# Side-chain substitutions in a minibinder for a MoaD/ThiS family protein

The target was a MoaD/ThiS family protein from Tissierellia, or possibly one domain of it. The site covered one face of its beta sheet, the neighboring loops, the edge of a helix and the C-terminal tail.

Target sequence: MIKTKVRFASYLQEITGAWEEAWQISDGSNIYELIDKLIACYGKKLEDAIYGEDGEQRPGLRILLNGRDIRFLDDEKLVLSNGDIVLILPVLAGG

Starting minibinder, 90 residues: SKTNFKIGSIYIIIWLIEQFGPIEDTEYLDFIDEELDVLYKFVKNLKDEKILKELKPIVEKLRNLMKEYIPKDNKKILEKFEKLYKEVNQ

Structure prediction before any mutation:
Amino acid sequence: MIKTKVRFASYLQEITGAWEEAWQISDGSNIYELIDKLIACYGKKLEDAIYGEDGEQRPGLRILLNGRDIRFLDDEKLVLSNGDIVLILPVLAGG
Amino acid sequence: SKTNFKIGSIYIIIWLIEQFGPIEDTEYLDFIDEELDVLYKFVKNLKDEKILKELKPIVEKLRNLMKEYIPKDNKKILEKFEKLYKEVNQ
Repeated sequence: MIKTKVRFASYLQEITGAWEEAWQISDGSNIYELIDKLIACYGKKLEDAIYGEDGEQRPGLRILLNGRDIRFLDDEKLVLSNGDIVLILPVLAGG
Repeated sequence: SKTNFKIGSIYIIIWLIEQFGPIEDTEYLDFIDEELDVLYKFVKNLKDEKILKELKPIVEKLRNLMKEYIPKDNKKILEKFEKLYKEVNQ
């Protein structure tokens, strides 16, 4: 098991009840497996915040793994390590 | 609680600045801009002196980071931060 920290920005905190949480996940898991666990825990509200109707990550939403946007990382860089910090920064509602 | 969420937002802003240094990405600047508004409204109505005491050193750290890394011509963000800073330190 590896330990990660997940940080929820903006209105995501109202969905999760926290700005930061510790999460344990199996060795060799990637960021998308962690996101699946988060959605299983917090339900459709979190899923809808992250994914559009097409099932793709919303263009304005950012998921940072140790400060790097996961959309620009190679697949092997998406594998999580112990102590990783994940920030989910949602599409801003207005502004 | 809602109080813990708003304190968390300051830590997230600090962390973003520490990761990127000079922030020029407009989506991160828009996030900082929006969260400074939310934080200001929270602090303006805050009655808990213990939480204000906890915020003072955190806001001081953010001030130093803003001076170093936020573009000086970004008047909107800097003015919003100054309002927050003054409210915390009254």

All structures and outcomes here came from prediction, and none was measured. Each candidate carried one substitution and was compared with the reference, meaning the top-ranked design up to that point.

At the start, the binder's first helix lay across the target's Q13, W19, G67 and L87, while its second helix met the target's R62, L89 and L92.

## 1. I12F

I12F, in the first helix, ranked far lower than the starting design. The isoleucine had nestled among the target's A9, W19 and L87, but phenylalanine gave no reliable model of the complex. The ring was probably too large for that space.

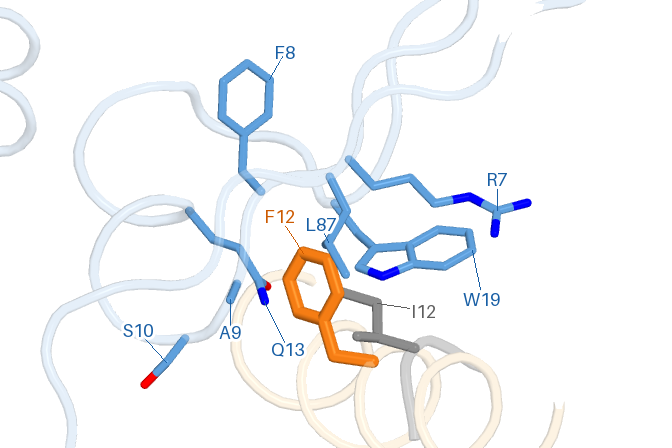
I12F near target A9, W19 and L87, with the old side chain in gray, the new one in orange and target residues in blue. Throughout, dashed lines are the polar contacts of just the one model drawn; a bond that most other predictions lack is treated as absent in the text.

## 2. E27G

With E27G, in the second helix, the ranking was essentially unchanged, and the reference stayed. The glutamate had formed a salt bridge with target R62, whereas glycine only grazed R62 and L92. That ion pair apparently contributed little in this design.

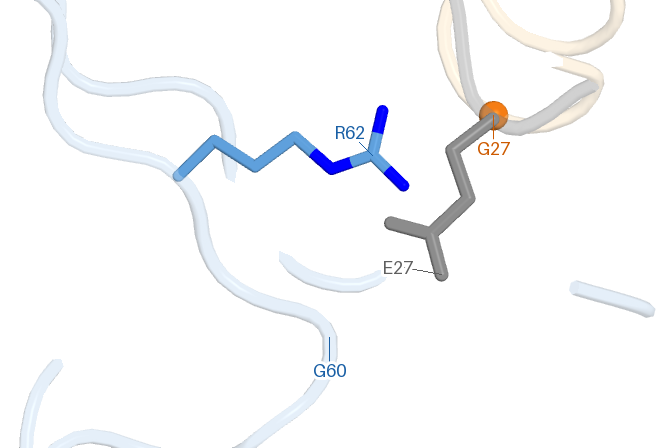
E27G beside target G60 and R62.

## 3. F5S

F5S ranked far higher and became the reference. The phenylalanine, in the first helix, had rested against target Q13, which serine only brushed. Binder E27 and Y28 gained contact with target V91, while F20 and Y28 left target L64. Removing a bulky ring from beside a polar residue may have let the binder settle more comfortably.

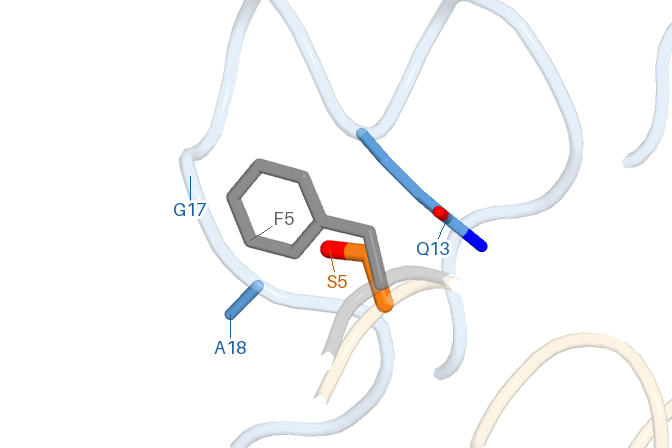
F5S with target Q13, G17 and A18.

## 4. D25E

D25E, in the loop between the two helices, was predicted to diminish binding. The aspartate had hardly reached target R62, and the longer glutamate formed a salt bridge with it. However, binder E27 and Y28 lost target V91 as contacts shifted toward R62 and L64. The new ion pair may not have repaid that rearrangement.

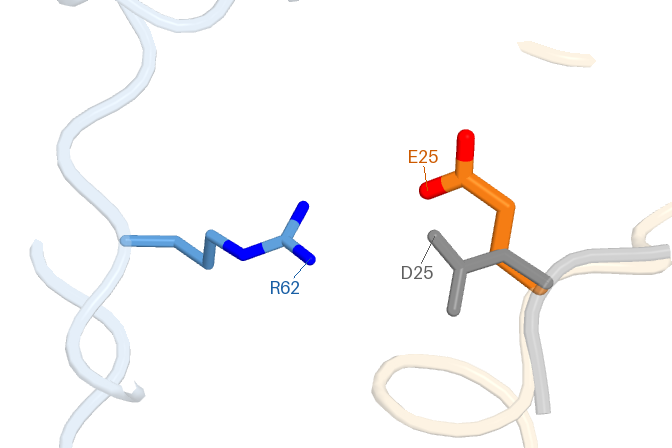
D25E next to target R62.

## 5. E34Y

The E34Y candidate ranked lower. This second-helix glutamate had no consistent partner on the target, while tyrosine leaned against target L92. Binder W15 and F20 picked up target L64, but E27 and Y28 again lost V91. Extra hydrophobic contact at the edge was apparently not enough.

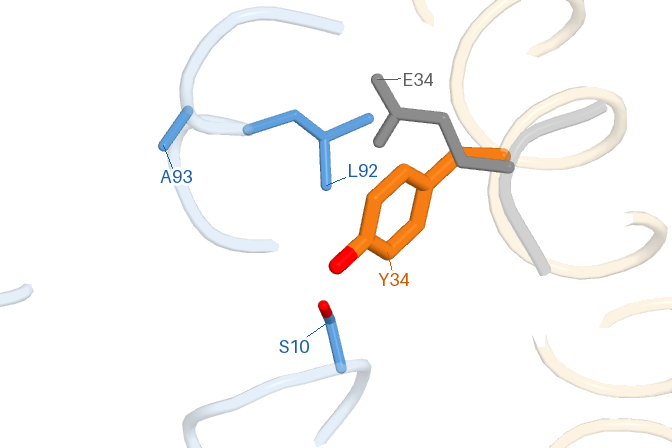
E34Y with target S10, L92 and A93.

## 6. E35Q

Neutralizing the next residue with E35Q also lowered the ranking. Both side chains only skimmed target S10. Elsewhere, binder S5 gained a hydrogen bond to target Q13, but binder E27 lost its salt bridge to R62, and the V91 contacts disappeared. Any cost was probably indirect, since little changed locally.

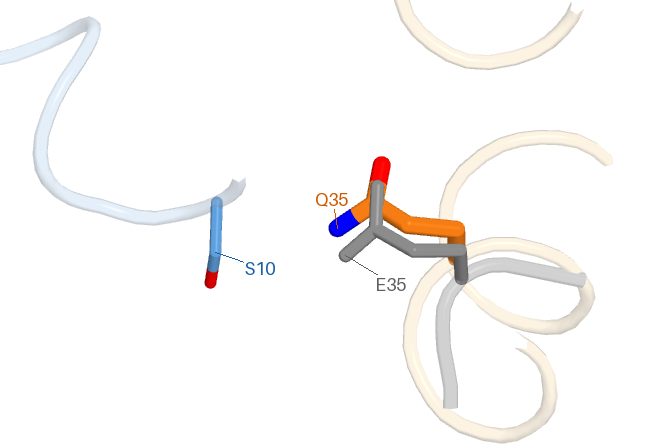
E35Q beside target S10.

## 7. G8Y

G8Y was predicted to diminish binding sharply. The glycine, in the first helix, had made slight contact with target W19, and with tyrosine the complex could not be modelled with confidence. Having no side chain probably allowed the helix a close approach that a ring blocked.

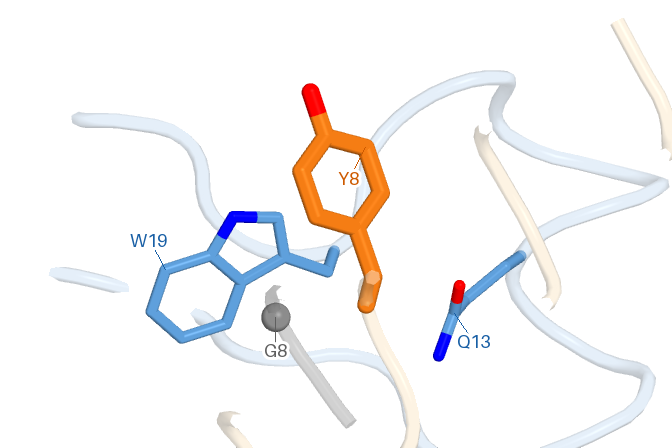
G8Y near target Q13 and W19.

## 8. D25Y

D25Y ranked far below the reference. The aspartate had sat just within reach of target R62, while tyrosine left no dependable binding pose. Since glutamate had also done worse, the loop may have needed aspartate's short length as well as its charge.

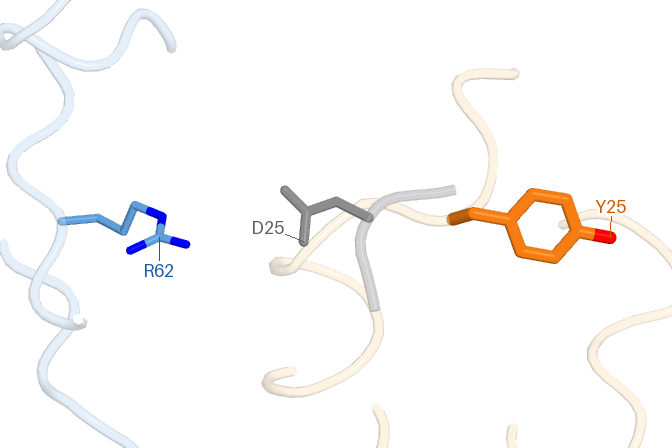
D25Y next to target R62.

## 9. S5N

S5N was predicted to boost binding and was carried forward alongside the rest of the reference sequence. Where serine had only brushed target Q13, asparagine lay against Q13 and A18 and hydrogen-bonded to the backbone of target W19. Binder S9 also gained a hydrogen bond to Q13, although the V91 contacts were lost. The amide seemed to have the reach to engage exposed backbone without an aromatic ring's bulk.

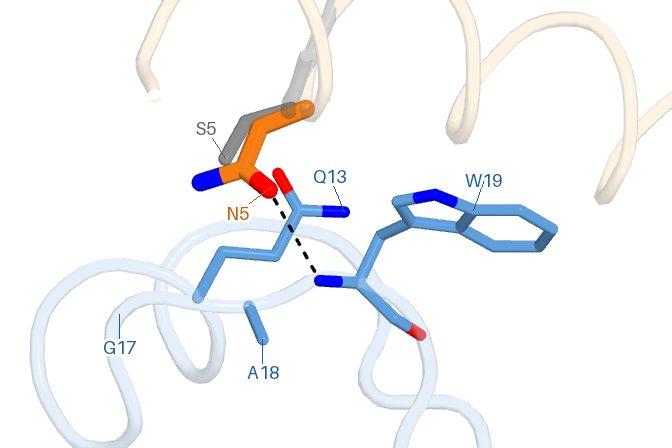
S5N among target Q13, G17, A18 and W19.

## 10. N5G

N5G sent the ranking far lower. Glycine kept only faint contact with target Q13 and W19, losing the backbone hydrogen bond, and binder S9 lost its bond to Q13. Small size alone was evidently insufficient, which suggested that the polar side chain mattered.

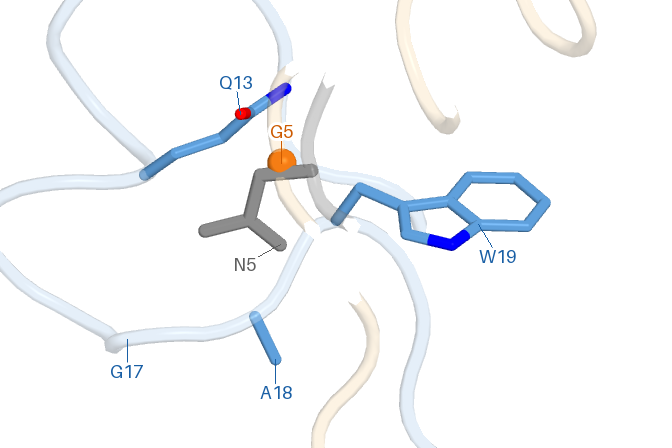
N5G with target Q13, G17, A18 and W19.

## 11. F31V

For F31V, in the second helix, the prediction was a large drop in binding. Phenylalanine had spanned target A9, L89 and L92, whereas valine reached only the leucines. Binder E34 and E35 gained hydrogen bonds to target S10, while binder S9 lost its bond to Q13. The new polar contacts apparently could not make up for an underfilled hydrophobic patch.

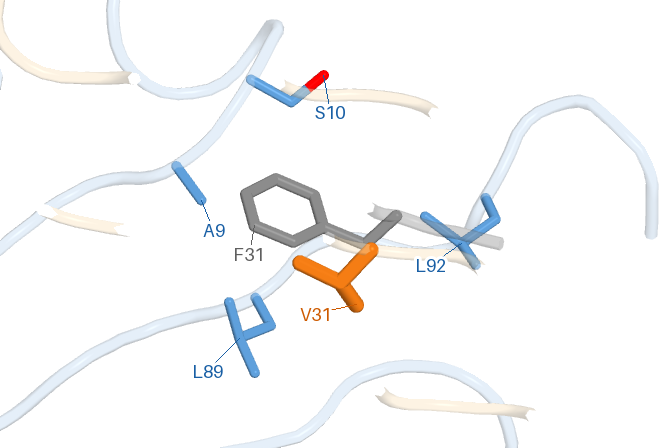
F31V near target A9, S10, L89 and L92.

## 12. N5W

N5W ranked far lower. Tryptophan spread over target Q13, E14, G17 and A18 but lacked asparagine's bond to the W19 backbone. The bond from binder S9 to Q13 went too, as did the contact between binder F31 and target L92. Covering more surface seemed a poor trade for well-placed hydrogen bonds.

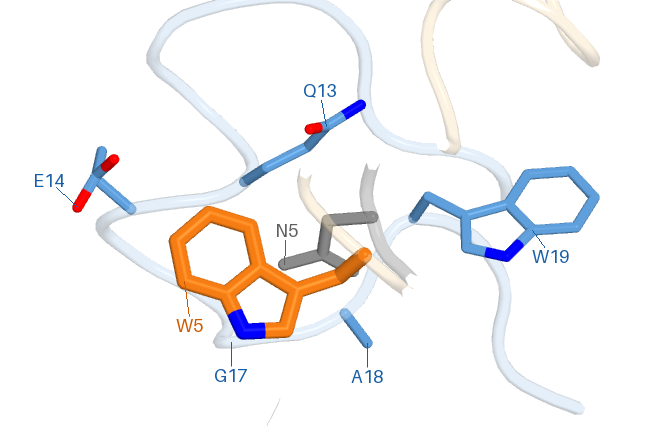
N5W with target Q13, E14, G17, A18 and W19.

## 13. F31M

F31M was predicted to diminish binding greatly. Phenylalanine's contacts with target A9, L89 and L92 gave way to a complex too uncertain to interpret. Taken with the valine result, this suggested that the patch needed a broad, rigid ring rather than just any hydrophobic group.

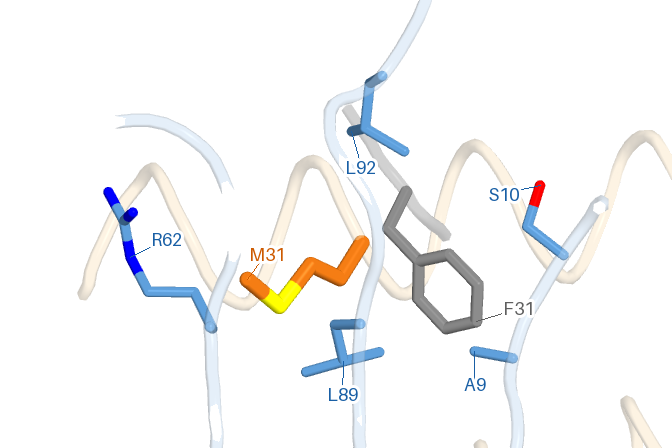
F31M near target A9, L89 and L92.

## 14. S1M

At the binder's N-terminus, S1M ranked lower. Serine had lightly touched target G17, and methionine found no stable partner. So small a contact change did not explain the result.

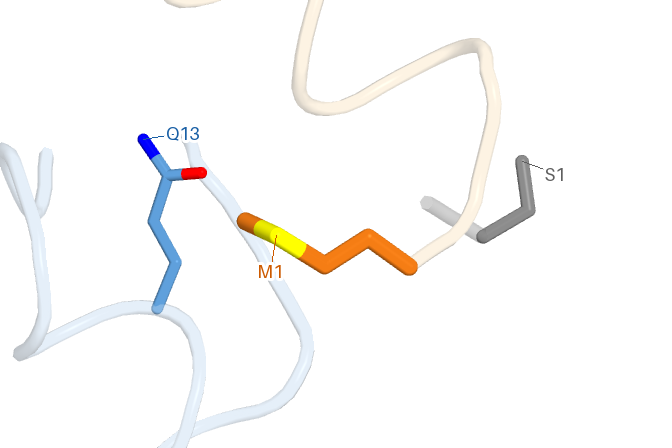
S1M near target Q13, with the old binder laid onto the new pose.

## 15. L16V

The first-helix substitution L16V was predicted to diminish binding. Leucine had sat firmly against target L87, which the shorter valine scarcely reached. Binder W15 also lost target L64, and F31 lost L92. Looser packing was a likely cause, perhaps compounded by valine's weaker preference for helices.

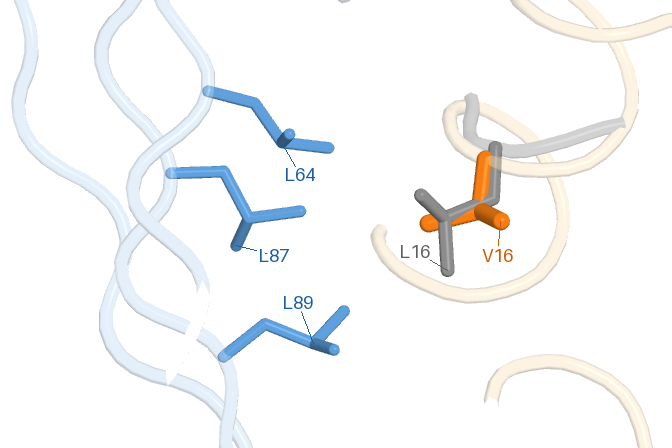
L16V with target L64, L87 and L89.

## 16. N5Y

N5Y fell far below the reference in rank. Tyrosine contacted target Q13, G17 and A18, but the hydrogen bonds from binder N5 to the W19 backbone and from binder S9 to Q13 were both gone. As with phenylalanine and tryptophan, a ring seemed ill-suited to this polar spot.

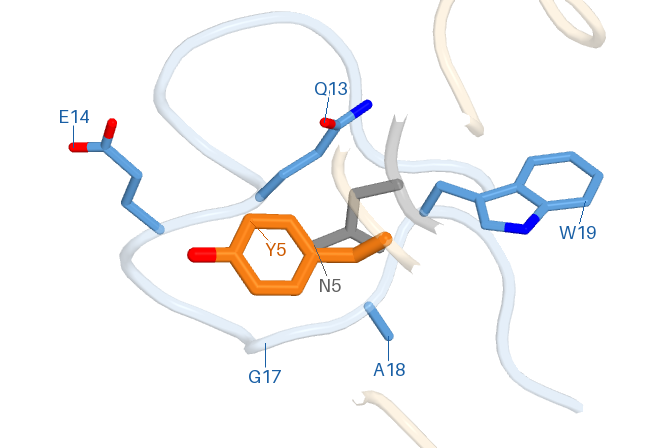
N5Y among target Q13, G17, A18 and W19.

## 17. Y11R

Y11R, in the first helix, ranked higher and became the reference. Both residues lay against target W19. Binder I12 gained target R7 and binder E27 regained V91, while W15 lost L64, F31 lost L92 and E27 sat less snugly against R62. A positive charge can interact favorably with a tryptophan ring, which may explain the gain, though the contacts did not establish it.

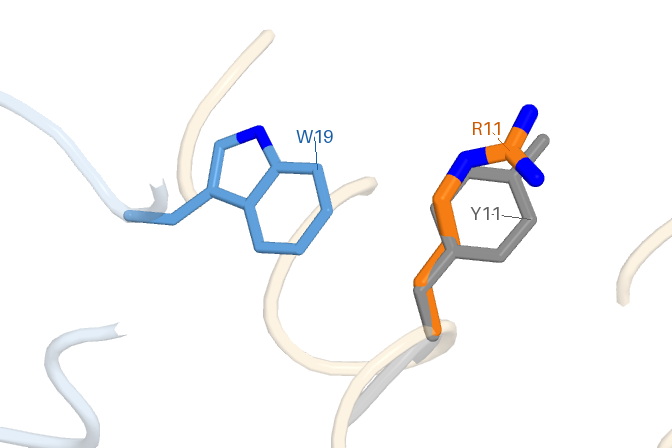
Y11R beside target W19.

## 18. R11K

R11K left the ranking about level, so arginine was retained. Lysine kept the contact with target W19, although binder Y28 lost target L64. Either long, positively charged side chain seemed to serve here.

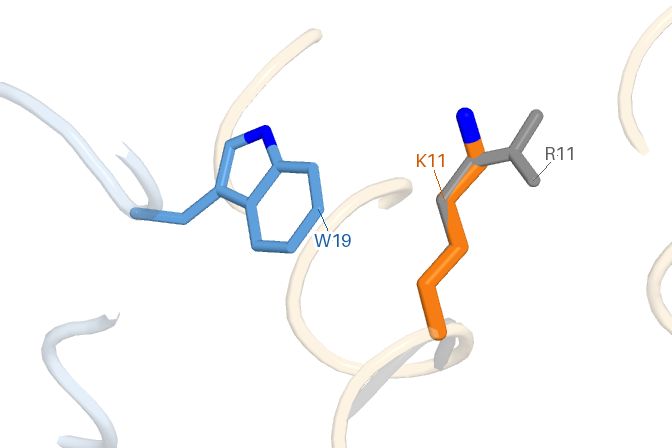
R11K beside target W19.

## The final design

The overall best design was candidate 17, which ranked far higher than the start and had a confidently predicted interface. It carried F5N, reached by way of serine, and Y11R.

Final sequence: SKTNNKIGSIRIIIWLIEQFGPIEDTEYLDFIDEELDVLYKFVKNLKDEKILKELKPIVEKLRNLMKEYIPKDNKKILEKFEKLYKEVNQ

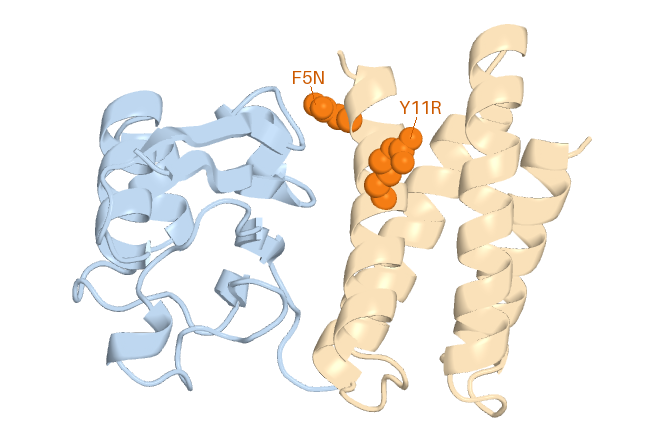
The whole final complex, with the target in pale blue, the binder in pale orange and side chains that differ from the start as orange spheres.

## What this target wants from a binder

The predictions favored a closely fitted hydrophobic center: isoleucine at binder position 12 against target R7, A9, W19 and L87, leucine at 16 against L87, and phenylalanine at 31 against A9 and L89. Binder W15, Q19 and Y28 extended the interface over the target's L64, N66, G67 and I85, but were never varied.

At the rim, they favored asparagine at binder position 5, which in the final model hydrogen-bonded to the backbone of target G17 and W19, with binder S9 bonding to target Q13. Position 11 did best with arginine or lysine against target W19. The salt bridge from binder E27 to target R62 persisted, though it looked dispensable in the starting design.

The predictions disfavored aromatic rings at binder positions 5, 8, 12, 25 and 34, glycine at 5, valine at 16, and valine or methionine at 31. Binder S1, D25 and E35 also outranked their tested replacements. An added contact often came with a lower rank, so the models favored side chains that fitted their spot over those that simply touched more of the target.